# Shaping a minibinder against a bacterial GTP-binding protein

The target is a GTP-binding protein from Microbacteriaceae, or possibly one domain of it. Its site combines a largely nonpolar helical patch with loops bearing prolines, arginines and exposed backbone groups.

Target sequence: LRIGRGRARGLAAGMGWQVALAGEAAPTSADGMGVHVFRDPRPFHPGRLHAAVAHDLVPGPVGRIVRSRGLVRLATRPATVGAWATAGDVLSLDPTAMRSWDADSPAGQEIAFVGEHLDGELLDRILGACLLGPAELVAGPAEWHGYADPFPAWDTEHRH

Starting minibinder, 64 residues: LKGIFSPETAKKAEALLKLAKEKEPEFKSKEDLVLFLWQNFEKFKINYHDFKKFVEIAKLKWKK

Modelled complex:
Amino acid sequence: LRIGRGRARGLAAGMGWQVALAGEAAPTSADGMGVHVFRDPRPFHPGRLHAAVAHDLVPGPVGRIVRSRGLVRLATRPATVGAWATAGDVLSLDPTAMRSWDADSPAGQEIAFVGEHLDGELLDRILGACLLGPAELVAGPAEWHGYADPFPAWDTEHRH
Amino acid sequence: LKGIFSPETAKKAEALLKLAKEKEPEFKSKEDLVLFLWQNFEKFKINYHDFKKFVEIAKLKWKK
């Protein structure tokens, strides 16, 4: 799965502030398609998440992800909820209008995966390994700012 | 929690802290406390911004 800011930004720019929630209609079970939803209140470590997208979420043991959408929080980007979207072999991760101080912003991650032969337990393990662990949670936001964040930067000055 | 948060947020955070104190004998380290708070705050409807501040306060009060 490839992270394509520039190419996916063109399509995802209209989706960068849209909410892609687990409220999407479940696919029919015809043709072996299934749905798995990952939920956890803990923020993602962006470096580990980036590596998992590149190496572990490709077609293989997890199954074949056809698309996914959701809301995520990166530990390095604490003010803003991110919109997660995959289509084909491209991930878009864009800022939403939701801020961490909004009363109705989601507490953490919620990503719905639609695909063939999905292994939900493996998806949970892979994505769970990307969440901040106990020592990282204890270290706190001041330390999180220093984590490497390989995802494309969010252009907050040009949010039109 | 008074003077730091709105009265409504303080009430919710105090409820979460009370639950954490009931479990405190089971916590072996500050990590256990922090993980417990992260796993439970959503149920108390504390927004993310306030919760992060609350965790830092709770860490400062940890005495084990």

Nothing here is measured in a lab: the structures and the effects of all replacements are computed.

At the start, binder helix 2 lies across target P134, L137 and V138 and reaches the loop at P41 to P43. Binder helix 3 meets target R73, P78, S100, W101 and V138. Each trial alters the parent sequence, meaning the best design so far, and replacements always refer to the binder.

## The face of helix 2

Trial 1. What does W38E+H49T do?

Prediction: The pair is predicted to diminish binding. In the parent sequence, W38 rests against target P41, R42, P43, L137 and W144, while binder H49 contacts target S100 and W101. The variant cannot be placed reliably, so its contacts are unknown. Glutamate probably suits this mostly nonpolar patch less than a ring does, though H49T may share the blame.

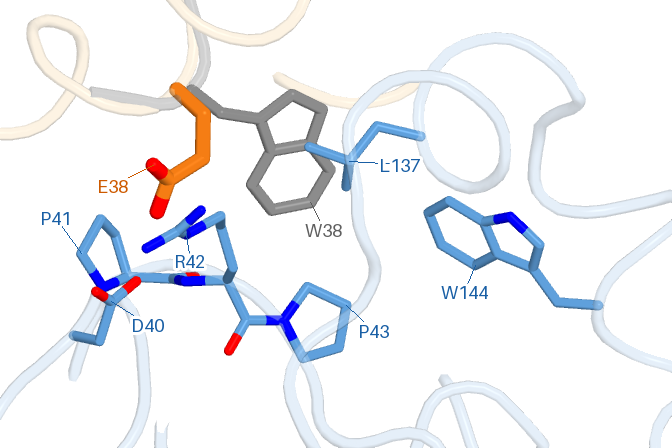
W38E, overlaid on the parent's pose near target P41, R42 and W144, with the old side chain gray, the new one orange and target residues blue. Each close-up shows one of several predicted models, with close polar atoms joined by dashes; the discussion ignores those that don't recur across predictions.

Trial 2. How does E31W+N47Y+E56N fare?

Prediction: It scores below the parent sequence. Binder E31 lies against target P134, A135 and V138, whereas binder N47, in a loop, and E56, in helix 3, only graze the surface. No dependable complex emerges. The added rings may be hard to accommodate, but no replacement is tested alone.

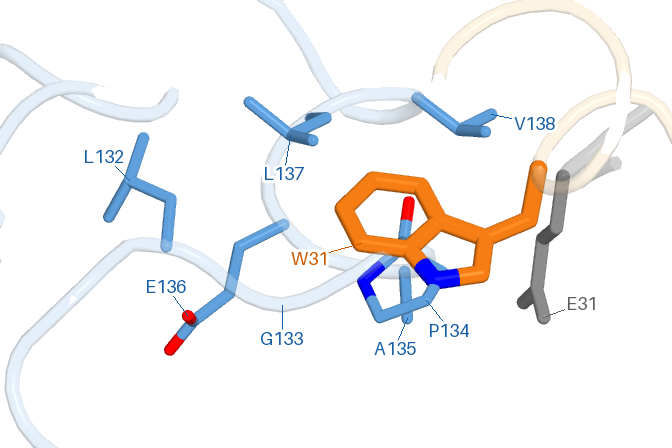
E31W on the parent's pose, beside target P134, A135 and V138.

Trial 3. What follows from E31F+L35A?

Prediction: The predicted effect is negative. Phenylalanine replaces the flexible, charged side chain beside target P134, and alanine shortens a leucine that brushes target R42, P134 and L137. The variant's position is uncertain, but a nonpolar neighbourhood seems no guarantee that a ring will help.

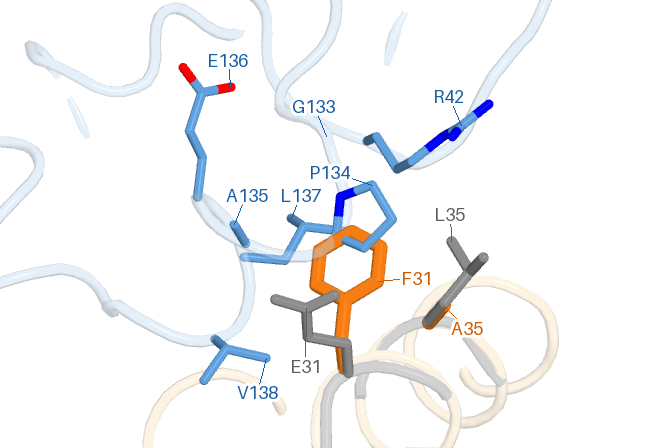
E31F+L35A superimposed on the parent's pose, with target R42, P134 and L137.

Trial 4. Where does E31F+W38Q+E56K land?

Prediction: It scores below the parent sequence. Besides altering position 31, it reverses a charge near target P141 and removes the ring that contacts target P43, L137 and W144. Lost nonpolar packing is a plausible cause, although there is no trustworthy structure to check.

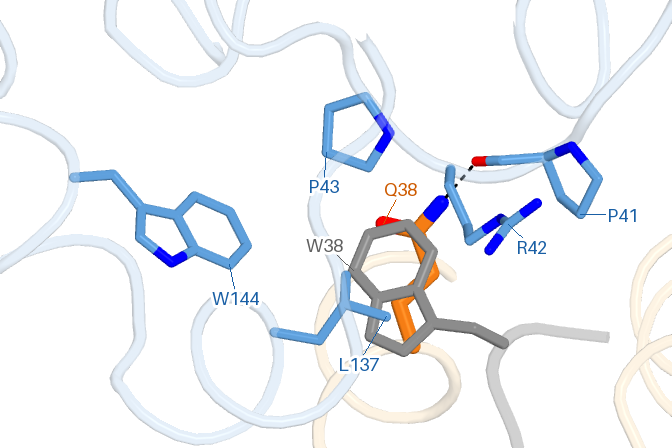
W38Q among target P41, R42, P43, L137 and W144.

Trial 5. What is the effect of K12R+F41H+E56Q?

Prediction: This set is predicted to diminish binding. Binder F41 sits against target P41 and A107, while binder K12, in helix 1, has no lasting contact and E56 only a marginal one. The variant has no settled placement. Histidine may be too polar for those small nonpolar partners.

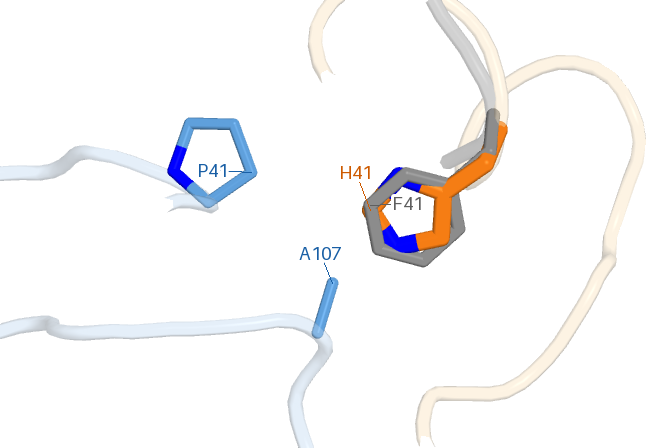
F41H laid onto the parent's pose, next to target P41 and A107.

Trial 6. How does K30S+V34W+N47Y compare?

Prediction: Its predicted effect is negative. Binder K30 leans on target V138, and binder V34 fits against target L137 and V138. Serine offers less packing surface than lysine, and tryptophan could crowd a space that suits valine. Both ideas are inferences, since the new arrangement is unresolved.

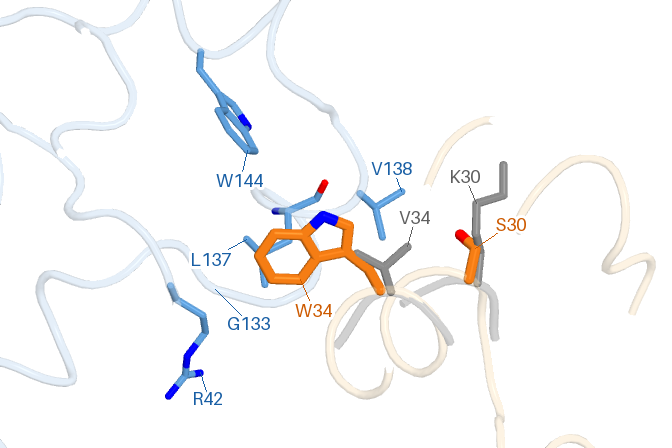
K30S+V34W overlaid on the parent's pose, near target L137, V138 and W144.

## Helix 3 and the supporting scaffold

Trial 7. What happens with Y48Q+E56V?

Prediction: The variant scores below the parent sequence, which is still the starting design. Binder Y48 contacts target R73 and S100, and an aromatic ring can offer arginine a broad face that glutamine lacks. That loss may matter, as may valine's weaker preference for helices, but no reliable complex distinguishes them.

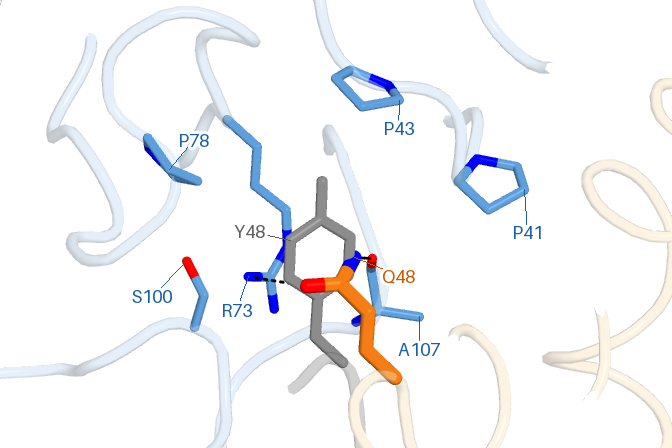
Y48Q with target R73, P78, S100 and A107.

Trial 8. What does K12R+A58I do?

Prediction: It is predicted to boost binding and becomes the parent sequence. Neither position, in helices 1 and 3 respectively, holds a steady target contact before or after. Binder Y48 even loses its contact with target S100, and binder K52 its hydrogen bond to the backbone of target P78. The contacts do not explain the gain.

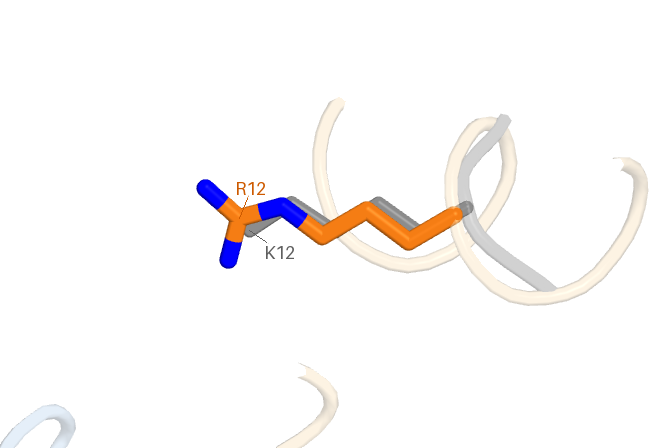
K12R, with no target residue near enough to draw.

## Across helices 2 and 3

Trial 9. How does W38Y+L60P fare?

Prediction: It scores far below the parent sequence. Tyrosine puts a smaller ring where W38 meets target R42, P43, L137 and W144. Binder L60 has no stable target contact, but proline can disturb a helix. With no credible placement for the variant, the cause remains open and could lie in the combination.

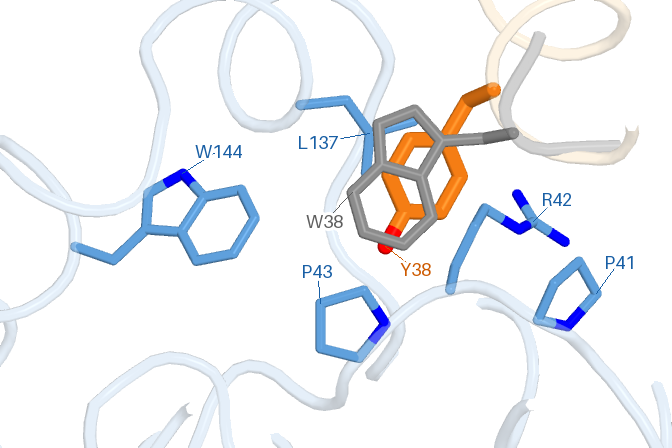
W38Y beside target R42, P43, L137 and W144.

Trial 10. What comes of V34S+L35F+Y48A+E56L?

Prediction: The predicted effect is strongly negative. In this parent sequence, V34 meets target L137 and V138, L35 meets target R42, Y48 meets target R73, and E56 meets target P141. The new contacts cannot be established, but serine and alanine probably strip packing surface from both helices at once.

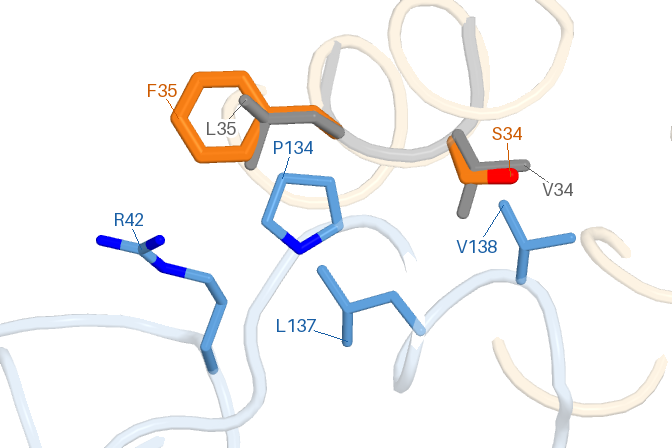
V34S+L35F on the parent's pose, with target R42, P134, L137 and V138.

Trial 11. Where does W38Y+Q39N+F51Q+K52L land?

Prediction: It scores above the parent sequence, and all four replacements carry forward. Where K52 only skimmed the surface, L52 settles against target P141 and W144, nonpolar rings well suited to leucine. Binder Y38 keeps only target L137 from the tryptophan's partners, while N39 and Q51 lightly touch target P41 and A107, respectively.

Elsewhere, binder Y48 gains contact with target P78 and S100, and binder K59 gains a hydrogen bond to the backbone of target A139, although binder E31, F41 and K59 each lose some packing. Leucine is an appealing explanation, but its contribution is not isolated.

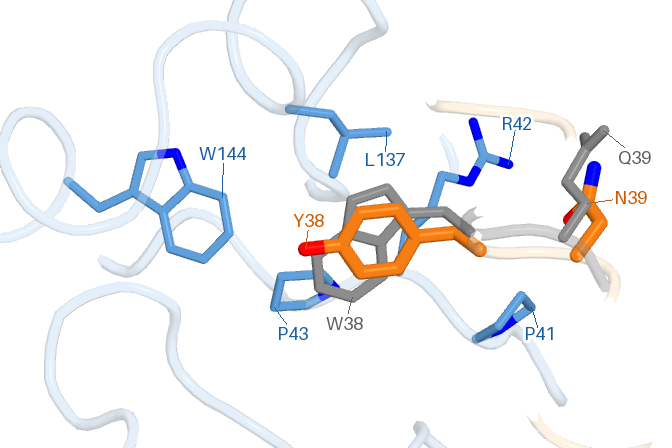
W38Y+Q39N near target P41, R42, L137 and W144.

Trial 12. What is the effect of L17Q+Q51N+L60P?

Prediction: The predicted effect is positive, making this the parent sequence. None of the new side chains, Q17 in helix 1 or N51 and P60 in helix 3, steadily contacts the target. Binder L35 now reaches target P134, and binder Y38 adds target P41 and R42. Meanwhile, binder Y48, L52 and K59 give up their links to target P78, P141 and A139, respectively.

This suggests an indirect shift in how the helices sit. W38Y and L60P, unfavourable together in trial 9, are now both present, so their effect appears to depend on the surrounding sequence.

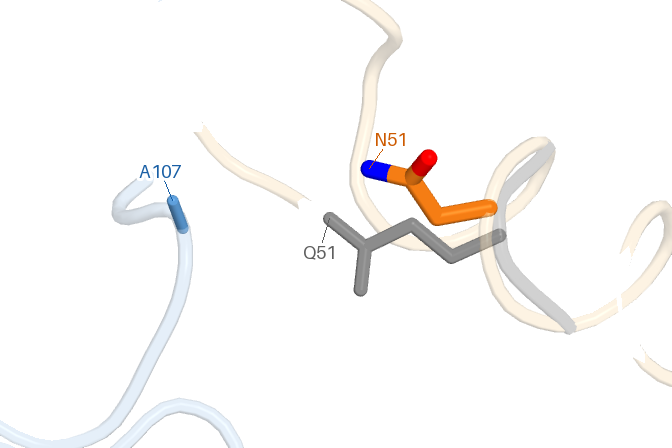
Q51N and target A107.

## The edges of the helix 2 patch

Trial 13. How does E31M+N39I+F41D compare?

Prediction: It is predicted to diminish binding sharply. Binder E31 rests on target P134 and V138, while binder N39 and F41 make only glancing contact around target P41. No convincing complex results. Exchanging polar residues for greasy ones, and a ring for a charge, might upset the helix's own packing as well as the interface.

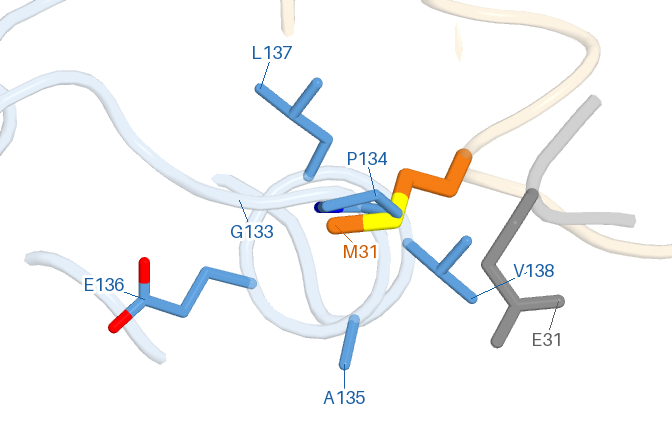
E31M superimposed on the parent's pose, by target P134, A135 and V138.

Trial 14. What about E31P+N39G+F41I at the same positions?

Prediction: This variant scores far below the parent sequence. Proline lacks a backbone hydrogen-bond donor and glycine adds flexibility, so together they could loosen the helix that faces target P134 and V138. The variant's contacts are undetermined, and F41I may also contribute.

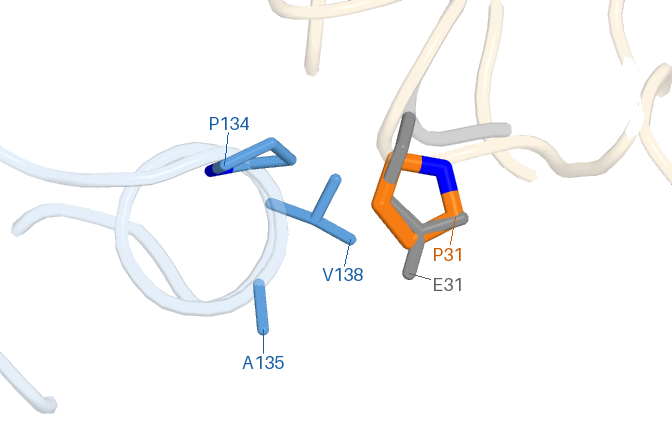
E31P next to target P134, A135 and V138.

## The face of helix 3

Trial 15. What does F41G+L52F do?

Prediction: The predicted effect is large and negative. Binder L52 nestles against target W144, where a rigid phenylalanine may fit less well. Glycine also removes the F41 ring and could weaken helix 2. Without a dependable structure, neither explanation takes priority.

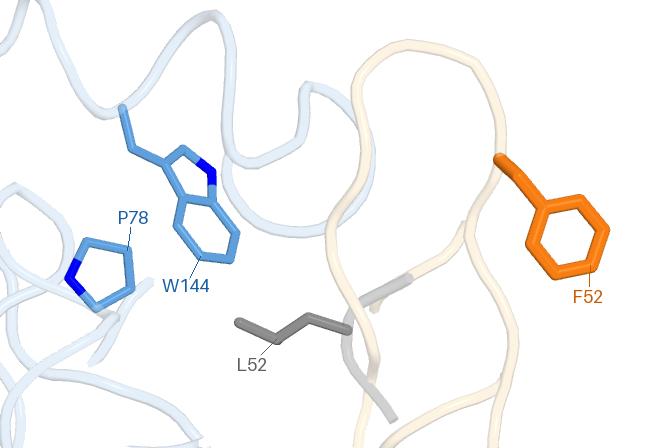
L52F laid onto the parent's pose, with target P78 and W144.

Trial 16. What happens with N39F+Y48Q+L52W?

Prediction: These replacements are predicted to diminish binding greatly. By now, binder Y48 contacts target R73, S100 and A107 and forms hydrogen bonds with the backbone of target P41 and S100. Glutamine is unlikely to match its shape and reach, and tryptophan at 52 may crowd target W144. Where the variant sits is unclear.

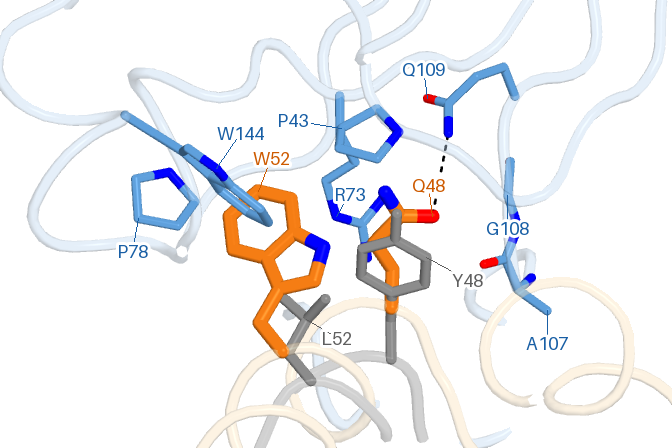
Y48Q+L52W among target R73, P78, A107 and W144.

Trial 17. How does E31P+L52F+K59T fare?

Prediction: It scores far below the parent sequence. Binder K59 lies along target V138 and hydrogen-bonds to its backbone, which the shorter threonine may not reach. However, E31P and L52F each appear in other heavy losses, and no reliable placement helps to separate the three.

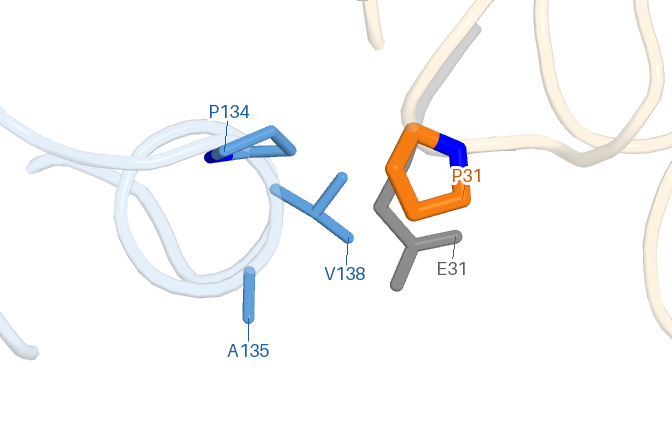
E31P with target P134, A135 and V138.

## The whole interface

The best design comes from trial 12. It scores far above the start, has a confidently predicted interface, and carries K12R+L17Q+W38Y+Q39N+F51N+K52L+A58I+L60P.

Final sequence: LKGIFSPETAKRAEALQKLAKEKEPEFKSKEDLVLFLYNNFEKFKINYHDNLKFVEIIKPKWKK

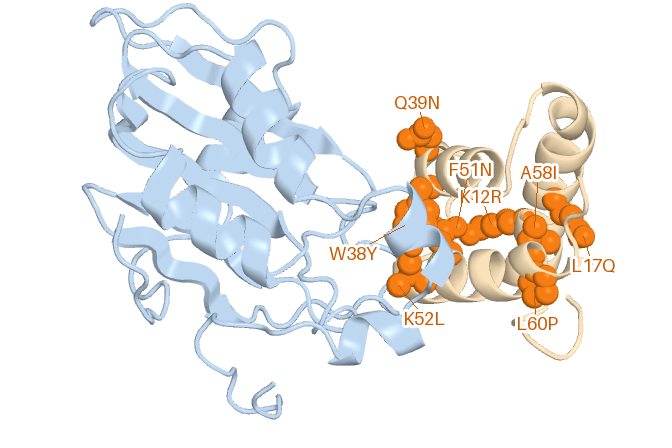
The final complex, with the target pale blue, the binder pale orange and side chains that differ from the start as orange spheres.

Because every trial combines replacements, preferences at single positions remain inferences. On binder helix 2, the predictions favour compact nonpolar V34 and L35, together with flexible K30 and E31, against target P134, L137 and V138. They also favour an aromatic ring at binder position 38, bridging target L137 and the P41 loop.

On binder helix 3, they favour tyrosine at 48 for packing and hydrogen bonding, leucine at 52 against target W144, and a long lysine at 59 reaching the backbone of target V138. Binder N47 and H49 hold the target loop at S100 and W101 through hydrogen bonds to its backbone.

The predictions disfavour combinations that put rings at binder positions 31, 34 or 52, remove them from 38, 41 or 48, or bring proline or glycine into helix 2.